Researcher: The target is a PqqD family protein from an unclassified Domibacillus, possibly just one domain of it: MTTYVRKSEADAVELDGEWIILNMEQYTVTTINEVGGFCWELLRDKQTPESIAQAVMKEYDTQGRAVEADIEEFLAHLSRCELVDYERE

The starting binder is a nanobody, numbered sequentially rather than by an antibody scheme: QVKLEESGGGSVQAGGSLRLSCAASGHTIIFYGVGWFRQVPGKEREGVARIELPRGRTWYADSVRDRFTISQDNAKNTVYLQMNSLKLEDTAIYYCTLQGFFSSLEAREYYVWGQGTQVTVSS

Where does it sit?

Modeller: The structures and outcomes here are all computed at the interface, with nothing measured. The binder's CDR1 and CDR3 cover a hydrophobic patch formed by the target's helical V35, G36, V56 and F74 and loop residue V67, with acidic D70 alongside. CDR3 also pairs with the target backbone at T31 and N33, while CDR2 reaches the target's D16, E34 and Y60. Swaps always name binder residues, and the partners they touch are the target's.

Researcher: The first step is R55I, F102W and S103Y. What happens?

Modeller: R55 in CDR2 forms a salt bridge with E34. In CDR3, F102 lies against I32, F74 and H77, and S103 hydrogen-bonds to E18 and T31. The set is predicted to be deleterious, with no reliable pose. Lost charge pairing or crowding could be responsible.

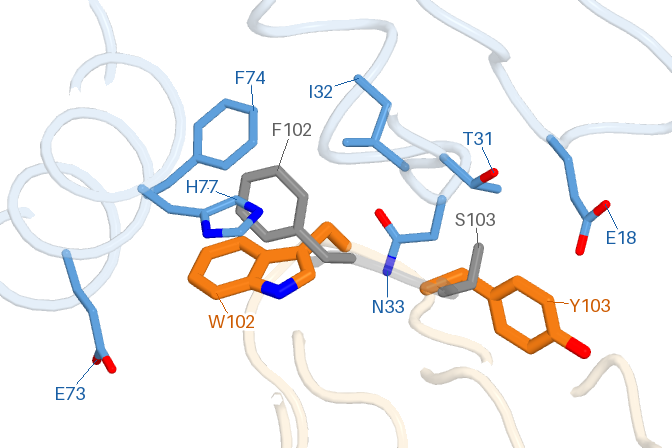
F102W and S103Y near target E18, T31 and F74, with old side chains gray, new ones orange and target residues blue. These views use one predicted model apiece and draw its polar contacts as dashes; the text follows the consensus of the predictions, so the two can differ.

Researcher: What about F31W, G100P and F101M?

Modeller: F31 in CDR1 covers V35, V56, T62 and V67. G100 grazes the target's N33, and F101 bonds to that residue's backbone while covering V35, G36, D70 and F74. The modelled interaction gets much weaker, and placement is uncertain. Tryptophan may be too large, or proline may distort CDR3.

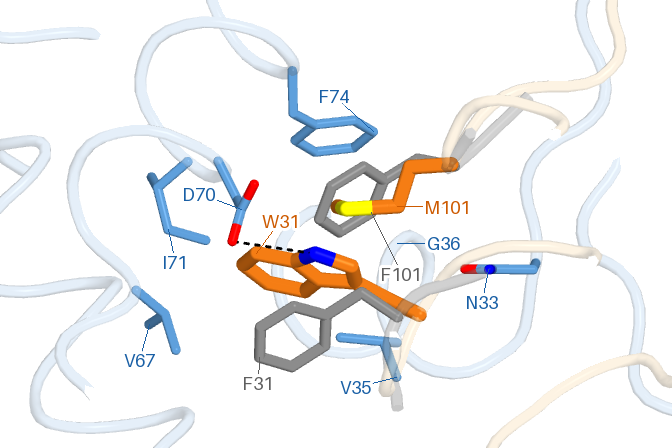
F31W and F101M near target V35, V67 and F74.

Researcher: And H27K, T28W and F31H, all in CDR1?

Modeller: H27 hydrogen-bonds to D70, while T28 and F31 both touch V67. This is predicted to be strongly deleterious. No dependable pose emerges, but polar histidine plausibly suits the valine patch poorly.

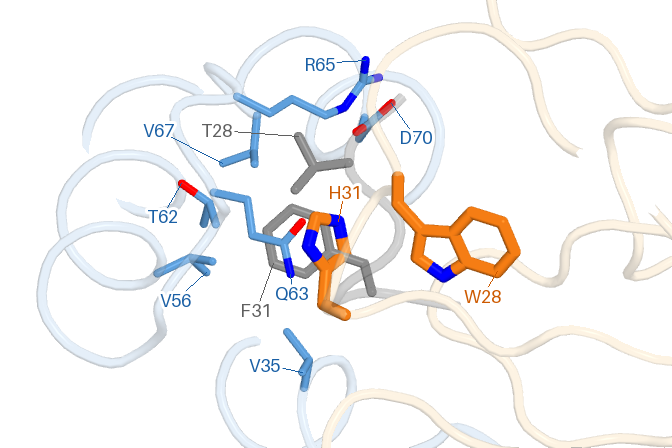
F31H and T28W near target V35, T62 and V67.

Researcher: Next come Y32V, R57P and F101G.

Modeller: Y32 in CDR1 hydrogen-bonds to D70, R57 in CDR2 to the D16 backbone, and F101 rests on F74. The modelled interaction weakens sharply, leaving the pose unresolved. Neither valine nor proline can donate those bonds, which may contribute.

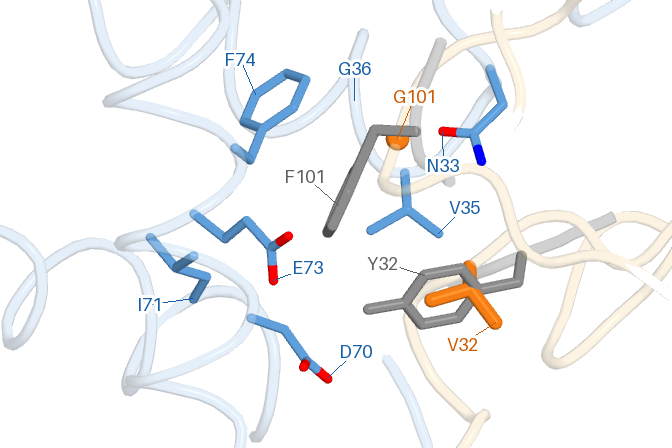
F101G and Y32V near target G36, D70 and F74.

Researcher: How do F31Y, F101Y and S103M fare?

Modeller: Both phenylalanines occupy the hydrophobic patch, and S103 bonds to E18. The predicted effect is heavily deleterious, without a trustworthy pose. Burying hydroxyls that lack partners is one possible cost.

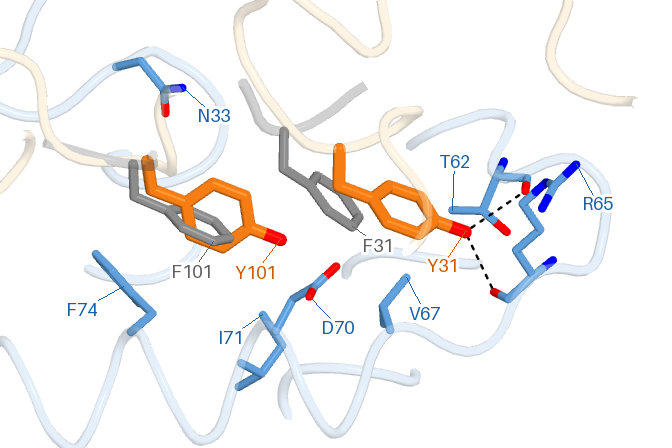
F101Y and F31Y near target V67, D70 and F74.

Researcher: Suppose F31W comes with Y32R?

Modeller: F31 sits among the target's valines, and Y32 leans on D70. The modelled interaction gets weaker. Arginine could in principle pair with aspartate, but there is no credible pose to show it doing so.

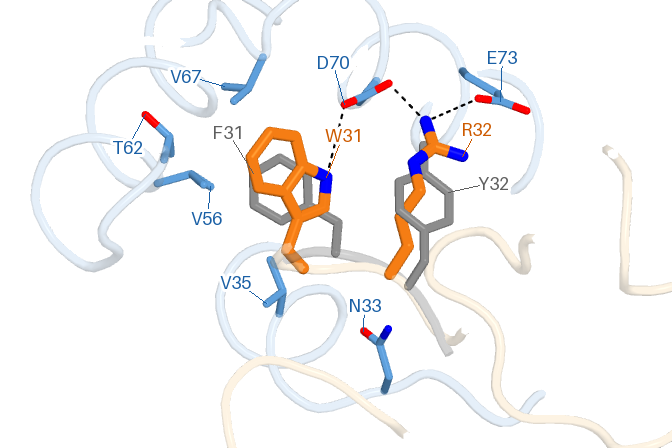
F31W and Y32R near target V35, V56 and D70.

Researcher: What of F101Y with S104I?

Modeller: F101 lies over V35 and G36, and S104 in CDR3 only brushes T31. The pair is predicted to be deleterious, with doubtful placement. Either the hydroxyl or the branched isoleucine might disturb the loop's fit.

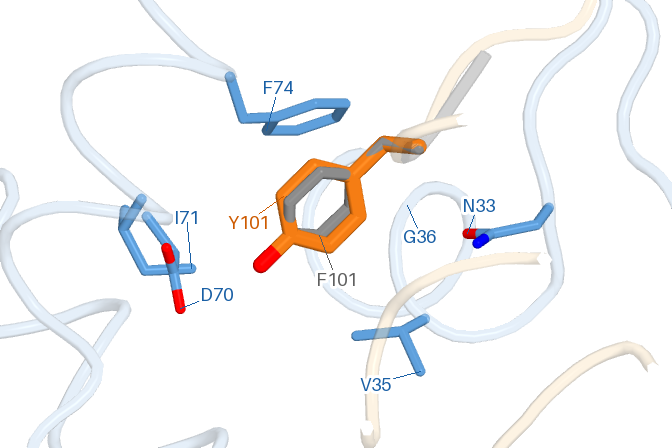
F101Y near target V35, G36 and F74.

Researcher: Now T28W and Y32I.

Modeller: T28 touches V67, and Y32 donates a hydrogen bond to D70. The modelled interaction becomes far weaker, and the binder finds no settled position. Isoleucine cannot replace that bond, though tryptophan's bulk might matter too.

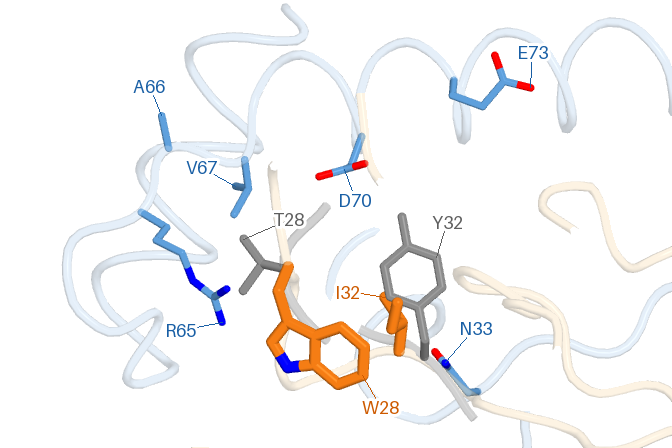
T28W and Y32I near target V67 and D70.

Researcher: And F31Y, F102D and S103N?

Modeller: F31 contacts the valines, F102 contacts I32, F74 and L78, and S103 bonds to E18. These swaps are predicted to be very deleterious. The pose is uncertain, but a carboxylate is probably costly on a nonpolar surface.

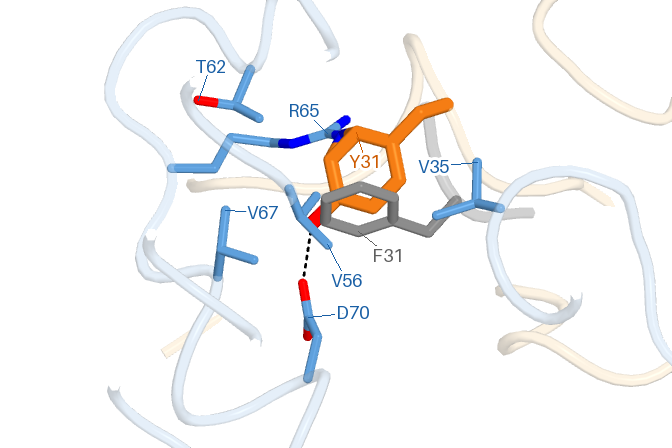
F31Y near target V35, V56 and V67.

Researcher: What do H27R, G100L and F101R do?

Modeller: H27 bonds to D70, G100 skims the target's N33, and F101 covers the hydrophobic patch. The modelled interaction weakens, with no convincing pose. The target is acidic nearby, but arginine at 101 may bury its charge.

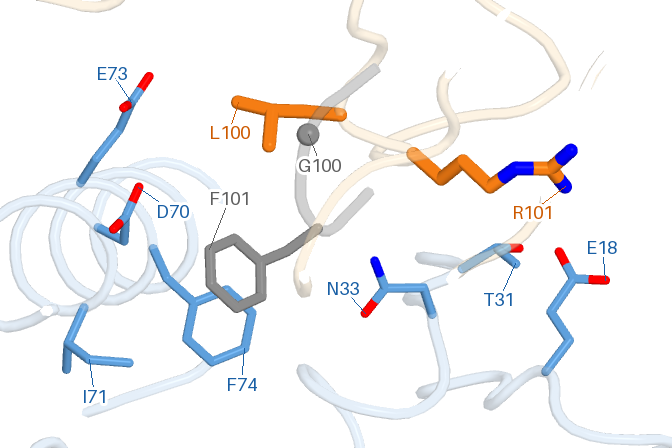
F101R and G100L laid onto the earlier design's pose, near target N33, D70 and F74.

Researcher: Then F31N, F101M and Y110F?

Modeller: The two phenylalanines share V35, while Y110 in CDR3 has no lasting contact. A large deleterious effect is predicted, and placement is unreliable. Asparagine probably gives the valines too little nonpolar surface.

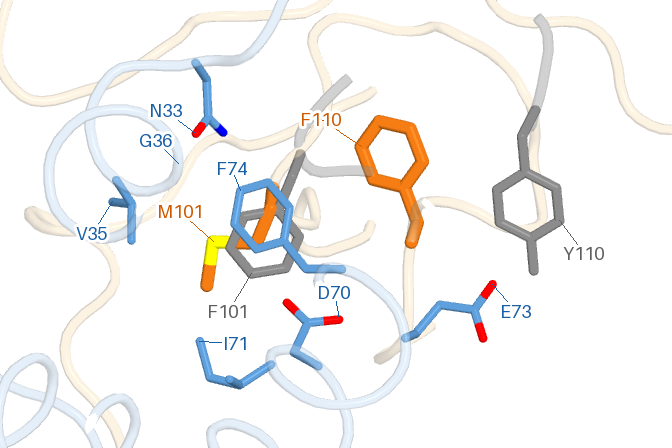
F101M and Y110F near target V35, I71 and F74.

Researcher: How about F31L, S104G and L105D?

Modeller: F31 covers the three valines and T62, S104 brushes T31, and L105 has no regular partner. The modelled interaction gets stronger, making this the incumbent. L31 keeps the valines and its backbone bond to the target's N33, and adds D70, while the binder's T28 picks up T62. Leucine may fit better than a rigid ring, although G104 and D105, without steady contacts, could help by reshaping CDR3.

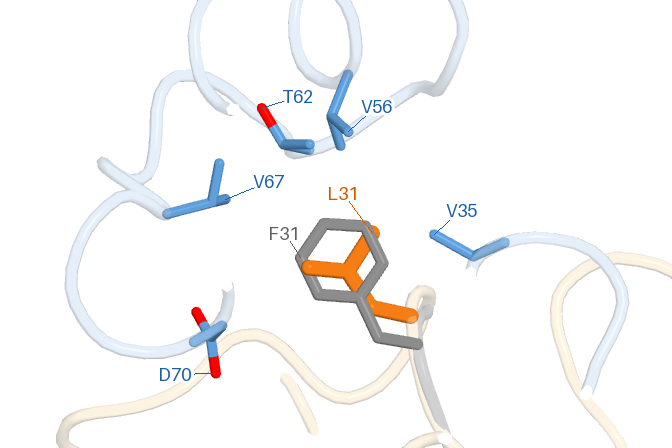
F31L near target V35, V56, V67 and D70.

Researcher: From that incumbent, what about G33N and Y110N?

Modeller: G33 in CDR1 grazes the target's N33, and Y110 now rests on H77. The pair is predicted to be beneficial and is carried forward. N110 keeps H77 and hydrogen-bonds to R80, a plausible gain for a small polar amide. The binder's N33 still makes only slight contact, and its R55 trades the E34 salt bridge for a bond to the D16 backbone.

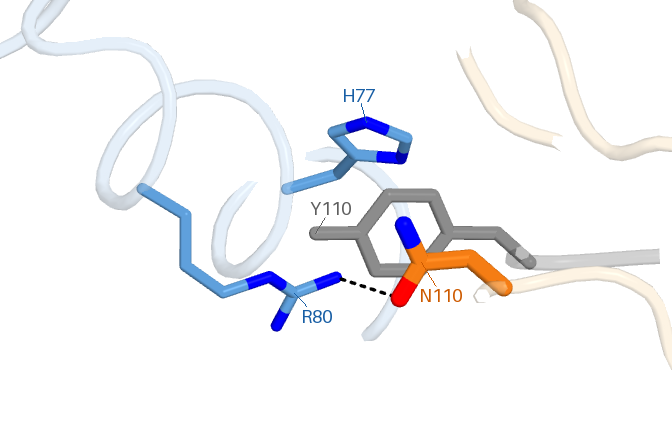
Y110N near target H77 and R80.

Researcher: Next are P54G and Y111S.

Modeller: P54 in CDR2 nestles against E34, V35 and Y60, while Y111 in CDR3 has no steady partner. The modelled interaction gets much weaker. G54 hardly reaches the target, and the binder's L31 loses V56. Lost packing may contribute, but Y111 could also be supporting the binder's own structure.

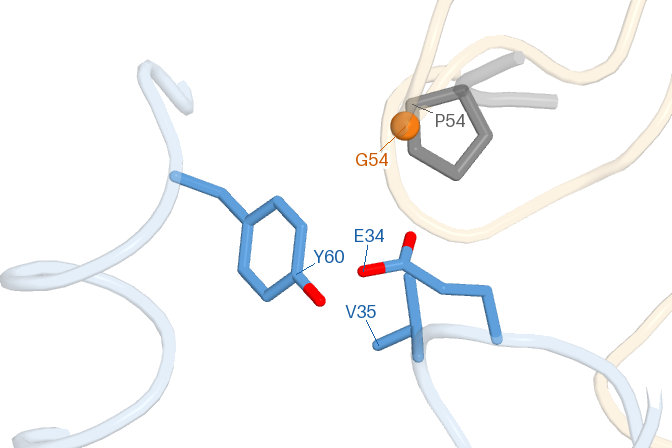
P54G near target E34, V35 and Y60.

Researcher: What follows from I30S and F101P?

Modeller: I30 in CDR1 skims D61 and T62. F101 bonds to the target's N33 backbone and covers V35, G36, I71 and F74. The step is predicted to be neutral, so the incumbent stays. S30 remains peripheral, P101 meets E73 and F74, and the binder's F102 leaves T30 and I32. Proline cannot donate a backbone bond, but a new one from G104 to the target's T31 may compensate.

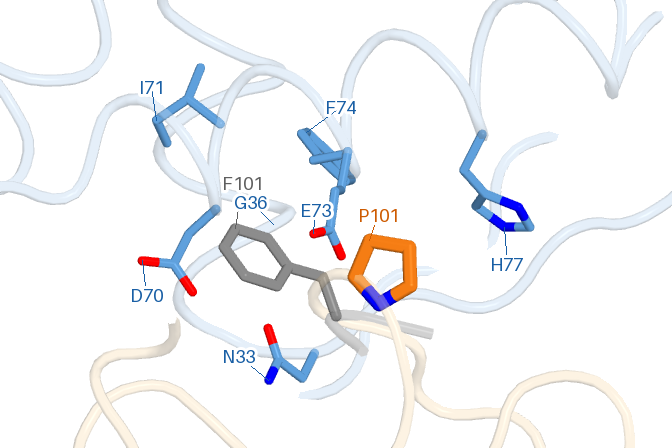
F101P near target N33, E73 and F74.

Researcher: And F101P with I29V and L53G?

Modeller: F101 holds those same contacts, I29 in CDR1 has no steady ones, and L53 in CDR2 grazes the target's N33. The modelled interaction strengthens, and all three swaps enter the incumbent. P101 lies on E73 and F74, while F102 takes over the N33 backbone bond and covers V35, G36, C39, I71 and F74. CDR3 has apparently slid by one residue, keeping a phenylalanine in the patch. Since F101P also appears in a neutral step, V29 or G53 may help indirectly.

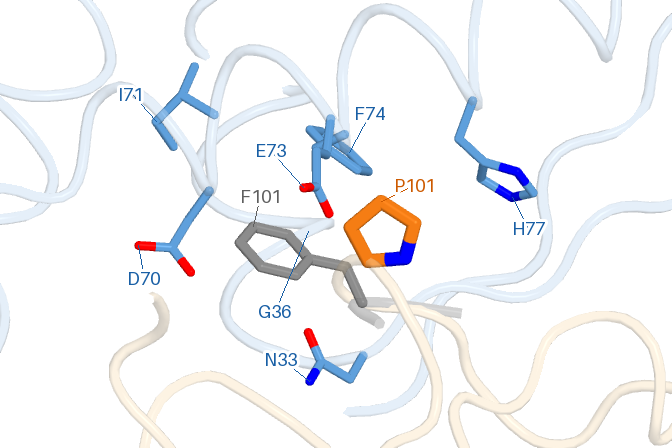
F101P near target G36, E73 and F74.

Researcher: Now L31F, G53S and F102T?

Modeller: L31 touches the valines and Y60, G53 skims the target's N33, and F102 fills the patch around G36. This is predicted to be strongly deleterious. The pose shifts: F31 moves onto G36, C39, I71 and F74, and T102 only pairs with the T31 backbone. The binder loses Y32's packing on D70 and the bond from framework N74 to D61. Threonine probably cannot fill the patch, and F31 may displace the binder by taking its place.

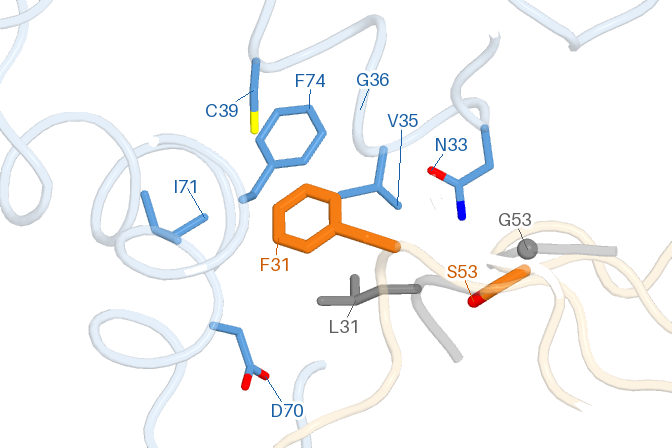
L31F and G53S near target N33, C39 and F74, with the old binder laid onto the new pose.

Researcher: What about R55G, G104F and E106P?

Modeller: R55 now forms a salt bridge with D16 and touches E34, G104 pairs with the T31 backbone, and E106 in CDR3 has no stable contact. The modelled interaction gets weaker. G55 makes only a backbone bond to E34, and F104 rests on T30 and H77 without the T31 pairing. That packing seemingly fails to repay the lost polar bonds.

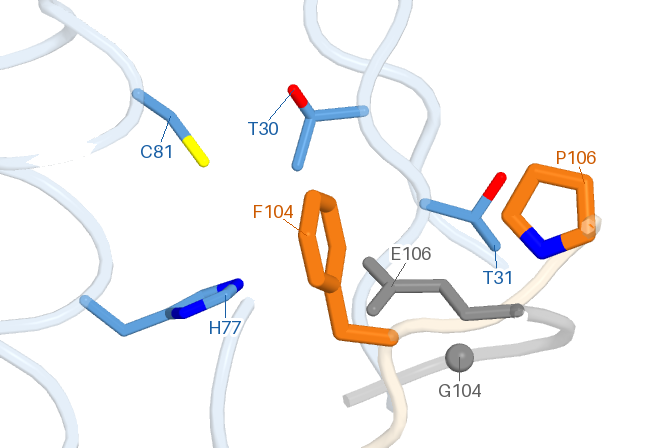
G104F and E106P near target T30, T31 and H77, with the old binder laid onto the new pose.

Researcher: And I30S with P54G?

Modeller: I30 brushes D61, and P54 sits against E34, V35 and Y60. The predicted effect is neutral, leaving the incumbent in place. G54 loses most of that packing, while S30 hydrogen-bonds to the D61 backbone, perhaps offsetting it. So P54G alone may not explain the earlier large drop.

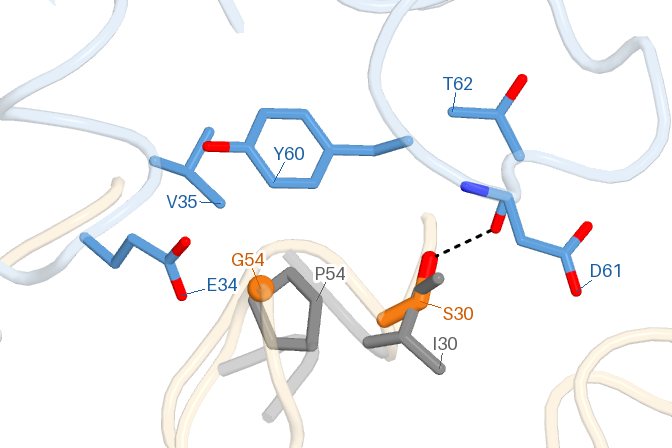
P54G and I30S near target V35, Y60 and D61.

Researcher: Which design is best overall?

Modeller: The one carrying I29V, F31L, G33N, L53G, F101P, S104G, L105D and Y110N. Its modelled interaction is far stronger than the starting design's, with moderate confidence in the interface: QVKLEESGGGSVQAGGSLRLSCAASGHTVILYNVGWFRQVPGKEREGVARIEGPRGRTWYADSVRDRFTISQDNAKNTVYLQMNSLKLEDTAIYYCTLQGPFSGDEARENYVWGQGTQVTVSS

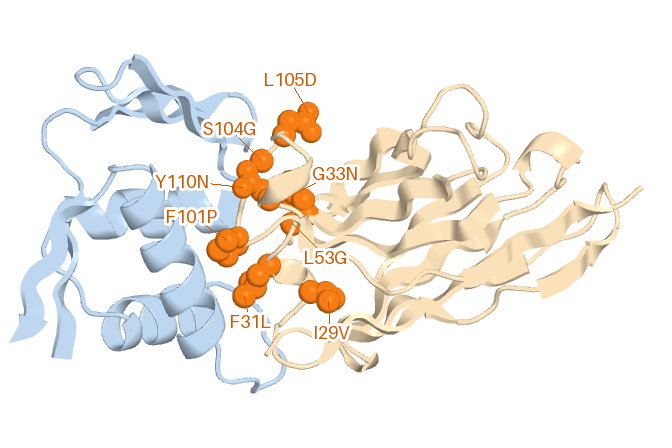
The whole final complex, target pale blue and binder pale orange, with side chains that differ from the start as orange spheres.

Researcher: What does this target want from a binder?

Modeller: The predictions favor a hydrophobic centre: leucine at binder position 31 against the target's V35, V56, Y60 and V67, and a CDR3 phenylalanine, here F102 beside P101, over G36, C39, I71 and F74. Backbone bonds from binder 31 and 102 to the target's N33, and from G104 to its T31, align the loops.

Around that centre, they favor donors facing acids: the binder's H27 and Y32 at D70, and its R55 and R57 at D16. Its framework N74 also bonds to the target's loop at D61 and R65.

They disfavor sets that put bulkier or polar side chains at 31, put charged or small polar ones in the central phenylalanine's place, or remove those donors. Every swap comes with others, so each preference for a single position remains an inference.